# Side-chain requirements of a minibinder against proteasome assembly chaperone 3

The starting design is a 94-residue minibinder that cannot be placed with confidence anywhere on its target, proteasome assembly chaperone 3 from Hypocreales. Every structure and every verdict on binding here comes from prediction rather than experiment.

Starting design: GAVTFLANGDVFIFQVYEGGDPDDPESGDTVYALRAVSEYGTQYARLSELPDDFVEILLAVAVPVDASSEAARAFWERLQERAELAERVRARRN

Target: MVFKETQVVEVSIPLPDSLDTRIYIRVTTLDKAVMVSLTTASQEELGATTPMGSMVYALPDRFNPQQPLATTIFTTQATVEFTTRTARILARKANRPVYVTNSISFVNAGMGGTVEEEMEALKNVIEVVSGQLSKEGLLEGTSVNEAS

Structure prediction before any mutation:
């Protein structure tokens, strides 16, 4: 991807069963870490500064690599669990520090934010971010053969 | 006072707090912290308690809104000192 000096990719996906609200995902790739920013917006809200929500970072754990350690930097009760889960999953996949900010609101999901809708959103976010990290060669074993 | 930084292509704005310890105002200590304000109140994350990797991210992506601010300069100097110390510690760990 050709960009100004920063490796930043922005994509959006639908909020589950929503008429007009989407999840916006920004992936910022740094030399030693990945930062992921998540929010929701309707078309009318685009262009405004979005709130940060909860902020969590997760680190690979040398002694228990299947369960990255997660630490909350800023907590919003409505979003902290989703944010923590996202950070841990991505840190395990990327085997490097991952920082996630998240202000996703499920109010405009089709059923108003059921467990099923939240899990669908989590799955979709992880798939999109993992796909982007794979394209950038940041998942183990995914791009080494292609770069040769 | 507080100094505002833009980070991560202005997806979010860090506010830097410099002042008495918000958790122990009687201590007389001055701390530097990130400040977040929400509908649930104000939260602080002290620079001394942030992970070393996050400090390196801030140095890489944050831009002061007012670069002439003494608070912004002081904050940046603290970040650089912290990152240099972390690098020396990593070099000594084998």
């Amino acid at each position: 991807m050709v960009f100004k000096e920063t490796q930043v990719v922005e994509v959006s996906i639908p909020l589950p069963d929503s008429l007009d609200t989407r999840i916006y995902i920004r992936v910022t790739t740094l030399d030693k870490a990945v930062m992921v920013s998540l929010t929701t917006a309707s078309q009318e809200e685009l262009g405004a500064t979005t709130p940060m929500g909860s902020m969590v970072y997760a680190l690979p754990d040398r002694f228990n690599p299947q369960q990255p350690l997660a630490t909350t930097i800023f907590t919003t009760q409505a979003t902290v669990e989703f944010t923590t889960r996202t950070a841990r999953i991505l840190a395990r996949k990327a085997n490097r520090p991952v920082y996630v900010t998240n202000s996703i609101s499920f109010v405009n999901a089709g059923m108003g934010g059921t467990v099923e809708e939240e899990m669908e959103a989590l799955k979709n976010v992880i798939e999109v971010v993992s796909g982007q990290l794979s394209k950038e060669g940041l998942l183990e074993g995914t791009s080494v053969n292609e770069a040769s | 006072g507080a100094v505002t930084f833009l980070a991560n292509g202005d997806v979010f704005i860090f506010q830097v707090y410099e002042g008495g310890d918000p958790d122990d105002p009687e201590s007389g200590d001055t701390v530097y912290a990130l400040r977040a304000v929400s509908e649930y109140g104000t939260q602080y994350a002290r620079l001394s308690e942030l992970p070393d990797d996050f400090v390196e991210i801030l140095l890489a992506v944050a831009v002061p809104v007012d670069a002439s601010s003494e608070a912004a300069r002081a904050f940046w100097e603290r970040l650089q000192e912290r990152a240099e110390l972390a690098e020396r510690v990593r070099a000594r760990r084998n």

Each candidate carries one mutation on top of the current lead, the best design so far, and is judged against it. The starting design is the first lead.

## 1. p.Phe54Glu

The mutation p.Phe54Glu, in the binder's first helix, is predicted to weaken binding. Neither the aromatic ring nor the carboxylate that replaces it yields a reliable pose, so there are no contacts to explain the difference. The starting design remains the lead.

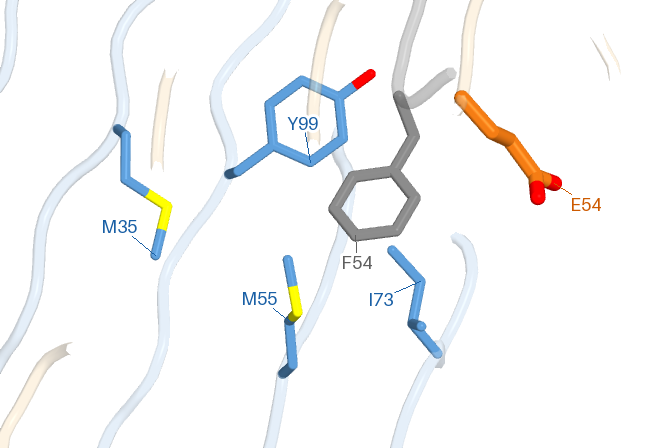
Binder mutation p.Phe54Glu, with the old side chain in gray, the new one in orange, and target Met35, Met55, Ile73 and Tyr99 in blue. Only one of the repeated predictions is pictured each time, with dashes for its possible hydrogen bonds; some don't hold up in repeat predictions, and the text doesn't count them.

## 2. p.Phe54Met

At the same position, p.Phe54Met is far superior by the score and becomes the current lead. The binder now adopts a defined pose, with Met54 resting against Met35, Met55 and Tyr99 on the target's strands. Methionine is nonpolar and flexible, so it plausibly conforms to a hydrophobic patch that suits neither a rigid ring nor a charge.

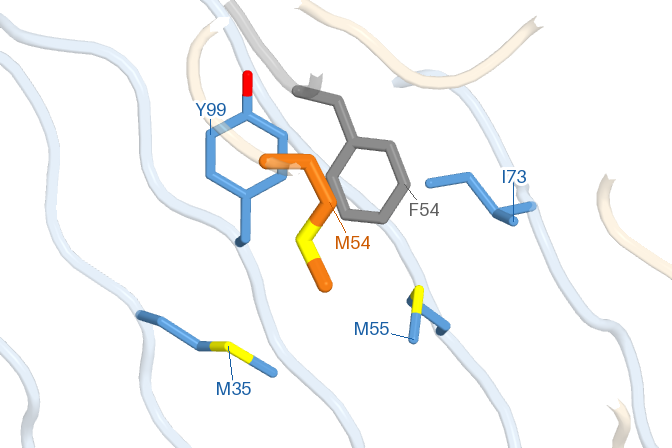
Binder mutation p.Phe54Met, shown with target Met35, Met55, Ile73 and Tyr99.

## 3. p.Phe14Gly

Predicted binding weakens with p.Phe14Gly, in the binder's second strand, and the mutation is dropped. Phe14 lies against target Met35 and Met52, whereas glycine makes no lasting contact. The pose shifts: binder Asn8 and Asp10 gain hydrogen bonds to target Thr28 and Thr101, respectively, and binder Tyr40 meets target Thr76. These additions apparently cannot repay the loss of the ring's nonpolar packing.

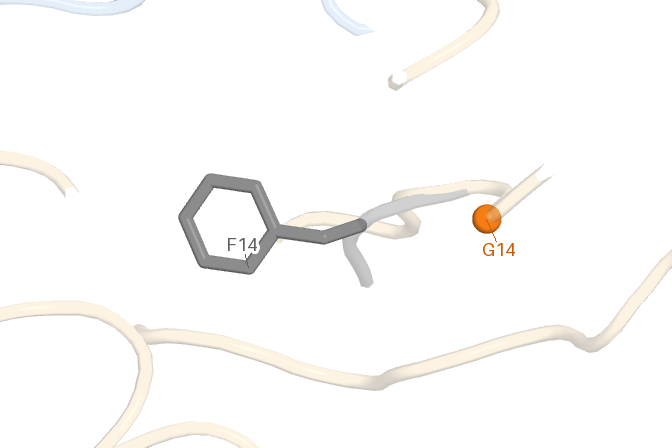
Binder mutation p.Phe14Gly, with the old binder laid onto the new pose and no target residue near enough to draw.

## 4. p.Asp53Phe

The first-helix mutation p.Asp53Phe is predicted to weaken binding greatly, leaving the lead unchanged. Binder Asp53 sits against target Ala33 and Tyr99, but with phenylalanine the complex no longer has a dependable pose. Although those neighbours offer nonpolar surface, the position seems to prefer a small polar group.

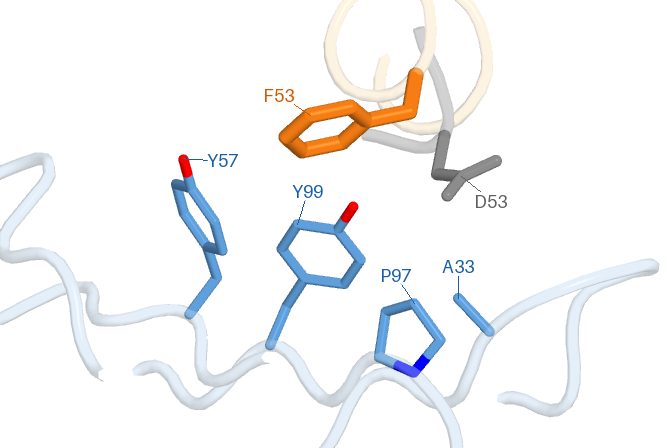
Binder mutation p.Asp53Phe, with target Ala33, Tyr57, Pro97 and Tyr99.

## 5. p.Ile13Leu

The candidate carrying p.Ile13Leu is inferior by the score and is set aside. Both isomers touch target Thr49 from the binder's second strand, so the contacts do not account for the result.

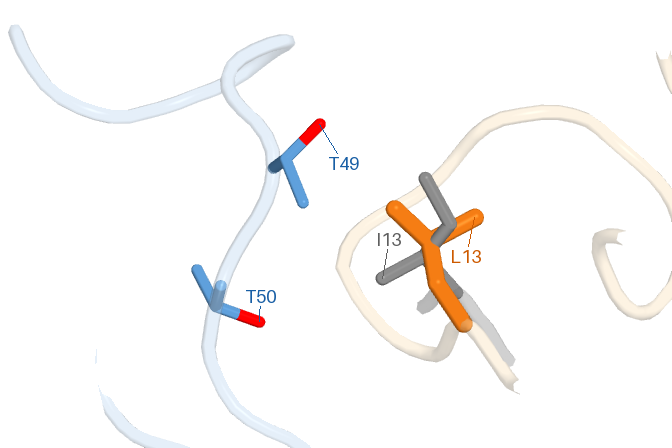
Binder mutation p.Ile13Leu beside target Thr49 and Thr50.

## 6. p.Phe12Leu

In the same strand, p.Phe12Leu is predicted to weaken binding and is not kept. Binder Phe12 covers a broad patch formed by target Tyr24, Arg26, Ser37, Leu38 and Thr39. Leucine only grazes target Thr50, Pro51 and Thr101, and binder Phe14 loses its contact with target Met35. The flat ring probably both covers the sheet and helps seat the neighbouring phenylalanine.

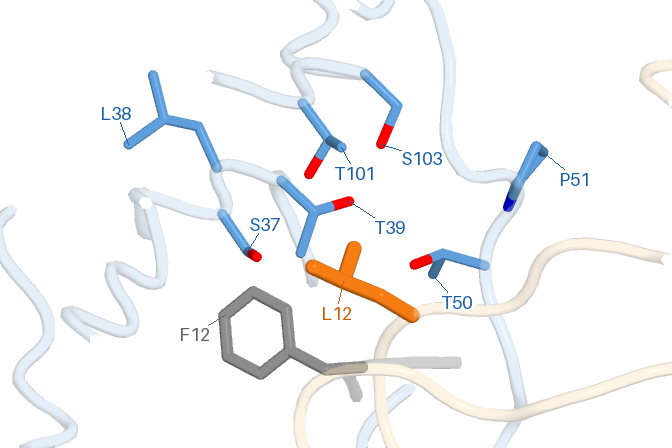
Binder mutation p.Phe12Leu among target residues including Ser37, Leu38, Thr39, Thr50, Pro51 and Thr101.

## 7. p.Asp10Gln

The loop mutation p.Asp10Gln leaves predicted binding essentially unchanged, so the current lead stands. Binder Asp10 has no consistent partner, while glutamine hydrogen-bonds to target Thr50 and the backbone of target Ala48. Binder Ala7 and Asn8 also gain contact with target Glu10 and Tyr24, respectively, and binder Gly9 forms a main-chain hydrogen bond with target Gly47. The new polar contacts may merely offset the cost of displacing water and ordering loops.

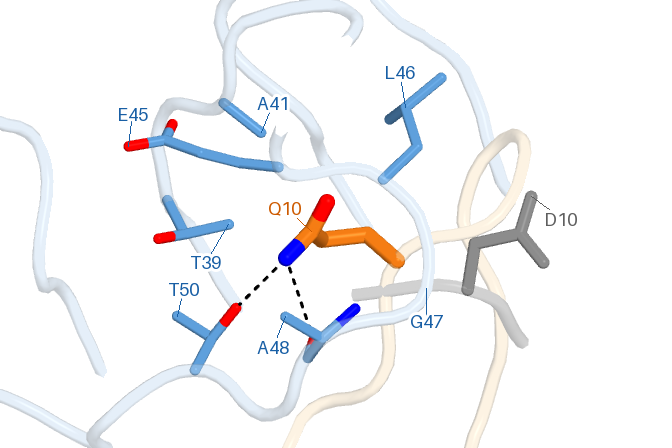
Binder mutation p.Asp10Gln, with target residues including Gly47, Ala48 and Thr50.

## 8. p.Phe14Met

By the score, p.Phe14Met is inferior to the current lead, and phenylalanine stays. Methionine reaches the same target residues, Met35 and Met52. Taken with the glycine result, this suggests that the ring itself matters, perhaps because aromatic faces interact favorably with methionine sulfur.

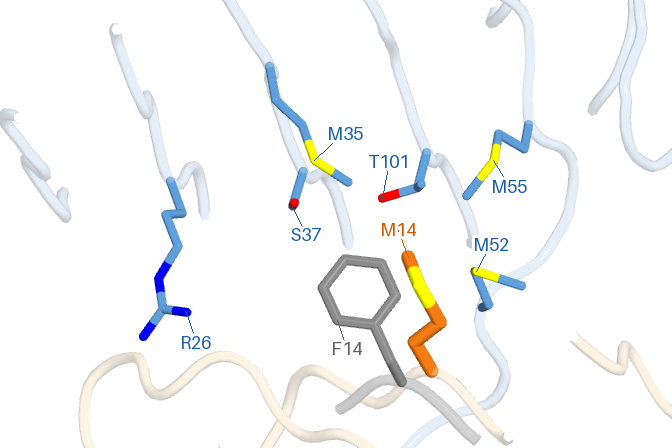
Binder mutation p.Phe14Met, with target residues including Met35, Met52 and Met55.

## 9. p.Ile13Ala

The mutation p.Ile13Ala is predicted to strengthen binding and joins p.Phe54Met in the current lead. Alanine still touches target Thr49, although binder Ile57 loses contact with target Tyr99. Since isoleucine and leucine both fare less well, a small side chain may let this target loop lie more comfortably against the binder's strand.

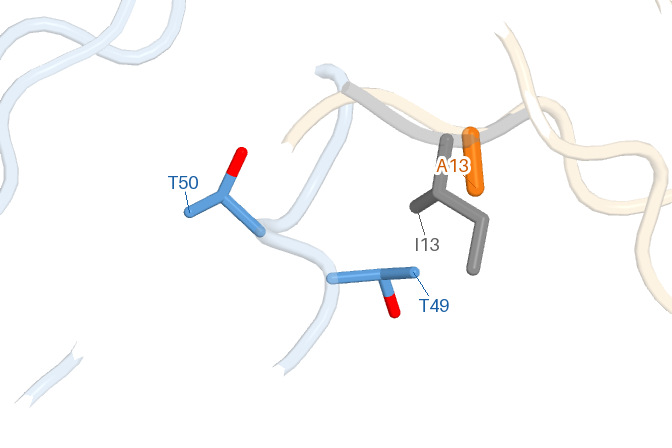
Binder mutation p.Ile13Ala beside target Thr49 and Thr50.

## 10. p.Arg35Leu

In the third strand, p.Arg35Leu is far inferior by the score and is discarded. Binder Arg35 only brushes target Met52 and Phe74, yet the leucine variant cannot be placed reliably. Such light contacts do not explain so large a loss; arginine may instead support the binder's own structure.

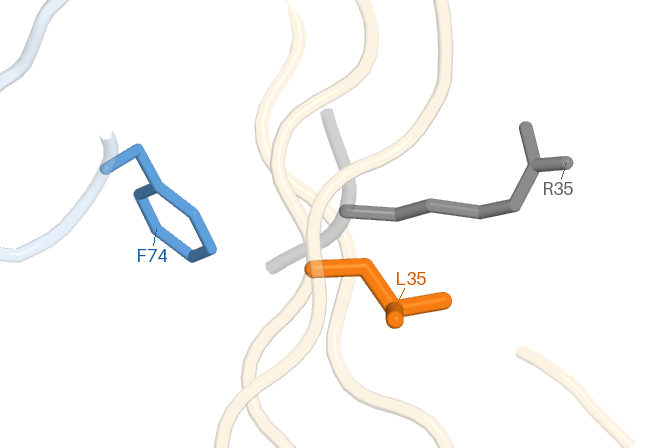
Binder mutation p.Arg35Leu, with target Phe74.

## 11. p.Ala45Val

With p.Ala45Val, in the binder's fourth strand, binding is predicted to weaken, and alanine is retained. Ala45 lies against target Phe74, and valine reaches target Ile73 as well. The extra contact brings no benefit, possibly because a branched side chain crowds an already close fit.

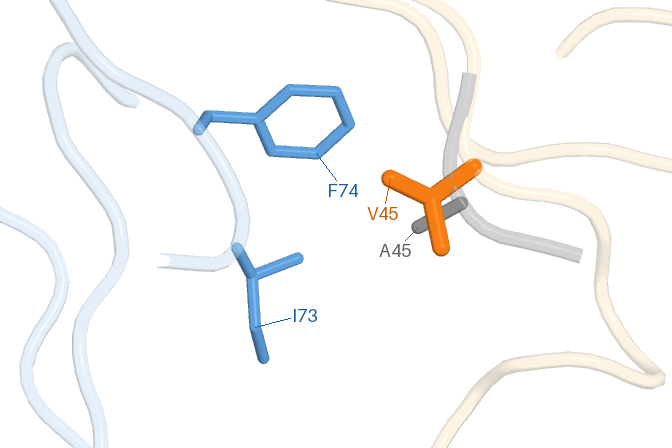
Binder mutation p.Ala45Val beside target Ile73 and Phe74.

## 12. p.Leu59Glu

The mutation p.Leu59Glu is predicted to weaken binding sharply and is not carried forward. Leu59, in the binder's first helix, has no persistent contact with the target, yet glutamate leaves the pose uncertain. The effect is probably indirect, with the charge perhaps disturbing the helix that presents binder Asp53 and Met54.

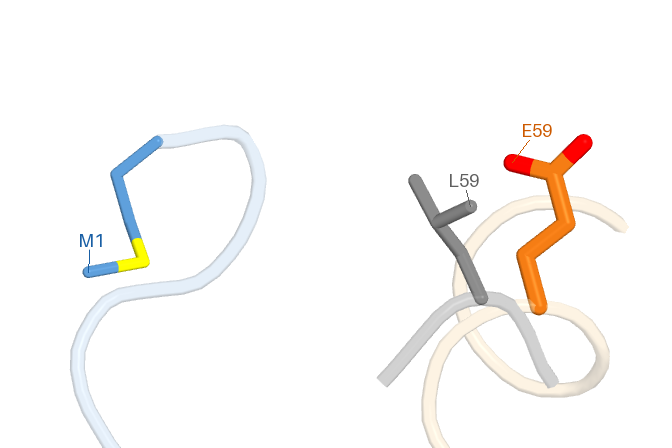
Binder mutation p.Leu59Glu, with target Met1.

## 13. p.Val11Arg

The loop mutation p.Val11Arg is superior by the score and enters the current lead. Like valine, arginine lies against target Tyr24 and hydrogen-bonds through its backbone to target Thr50. The additional bond between the two backbones at Thr50 disappears, as does contact between binder Leu50 and target Ile73. The contacts thus leave the gain unexplained, though attraction to nearby target Glu10 is one possibility.

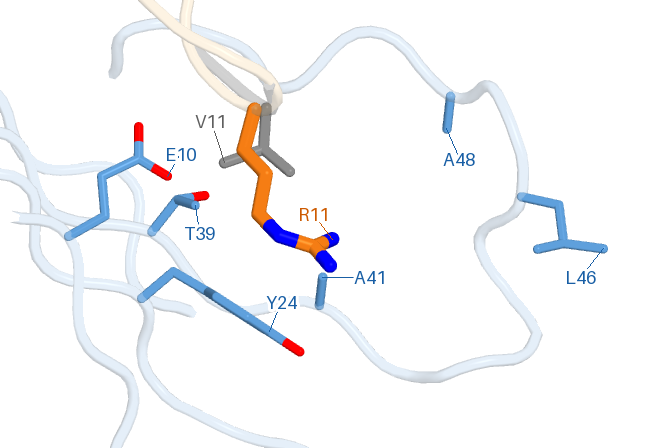
Binder mutation p.Val11Arg, with target residues including Glu10, Tyr24 and Thr39.

## 14. p.Asp53Val

The candidate with p.Asp53Val is far inferior by the score, so aspartate remains. Valine keeps contact with target Tyr99 but not Ala33. Binder Leu6 and Asn8 gain packing against target Thr49 and Val8, respectively, and the backbone of binder Ala7 bonds to target Arg26. However, binder Asn8 loses its hydrogen bond to that arginine, binder Phe14 leaves target Met35, and binder Pro51 leaves target Tyr99. As with phenylalanine, a hydrophobic replacement seems to unsettle the interface well beyond this position.

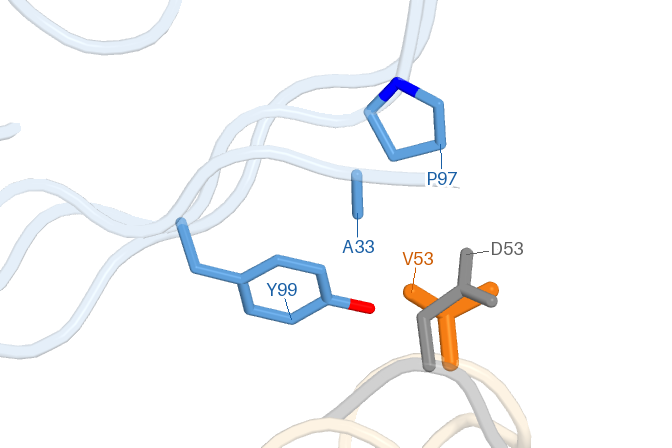
Binder mutation p.Asp53Val, with target Ala33, Pro97 and Tyr99.

## 15. p.Met54Trp

Predicted binding weakens greatly with p.Met54Trp, and the lead keeps methionine. Tryptophan meets the same target residues, Met35, Met55 and Tyr99, but binder Tyr40 loses contact with target Thr76. A bulky, rigid ring may prevent the rest of the binder from seating fully, consistent with the poor showing of phenylalanine here.

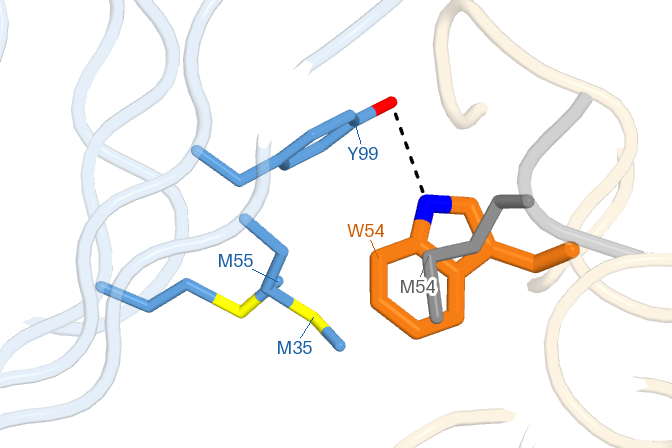
Binder mutation p.Met54Trp, with the old binder laid onto the new pose beside target Met35, Met55 and Tyr99.

## The final design and what the target favors

The best design is p.Val11Arg + p.Ile13Ala + p.Phe54Met. It is far superior to the starting design by the score, and its interface is predicted with confidence.

Final design: GAVTFLANGDRFAFQVYEGGDPDDPESGDTVYALRAVSEYGTQYARLSELPDDMVEILLAVAVPVDASSEAARAFWERLQERAELAERVRARRN

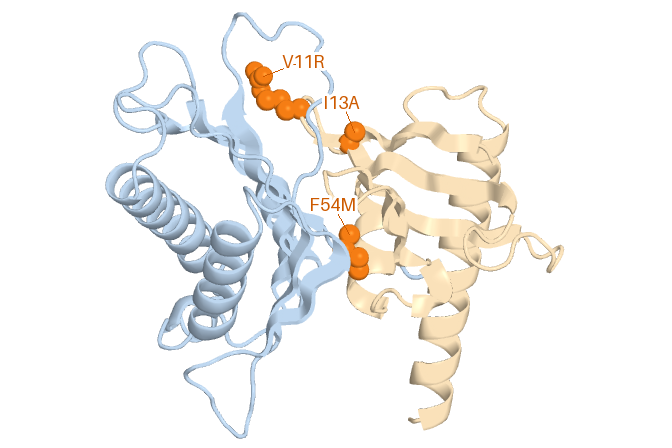
The whole final complex, with the target in pale blue, the binder in pale orange, and side chains that differ from the start as orange spheres.

The predictions favor an interface built on three nonpolar binder side chains. Flexible Met54 fits against target Met35, Met55 and Tyr99, flanked by binder Pro51 and Ile57. Aromatic Phe12 covers the target sheet around Tyr24 and Ser37, while aromatic Phe14 meets target Met35 and Met52. Around these, the preferred binder residues are aspartate at 53, arginine at 11 and compact alanines at 13 and 45.

Other modelled contacts remain untested by mutation. Binder Leu34, Ala36 and Gln43 gather around target Phe74, binder Ser38, Glu39 and Tyr40 engage the target loop from Thr75 to Gln77, and binder Asn8 hydrogen-bonds to target Arg26. Binder Arg90 lies close to target Lys4, a possible repulsion.

Within the binder, the predictions argue against large rings or glutamate at 54, hydrophobic replacements at 53, loss of either ring at 12 or 14, and added bulk at 13 or 45. They also favor keeping Arg35 and Leu59, even though these make little or no direct contact with the target.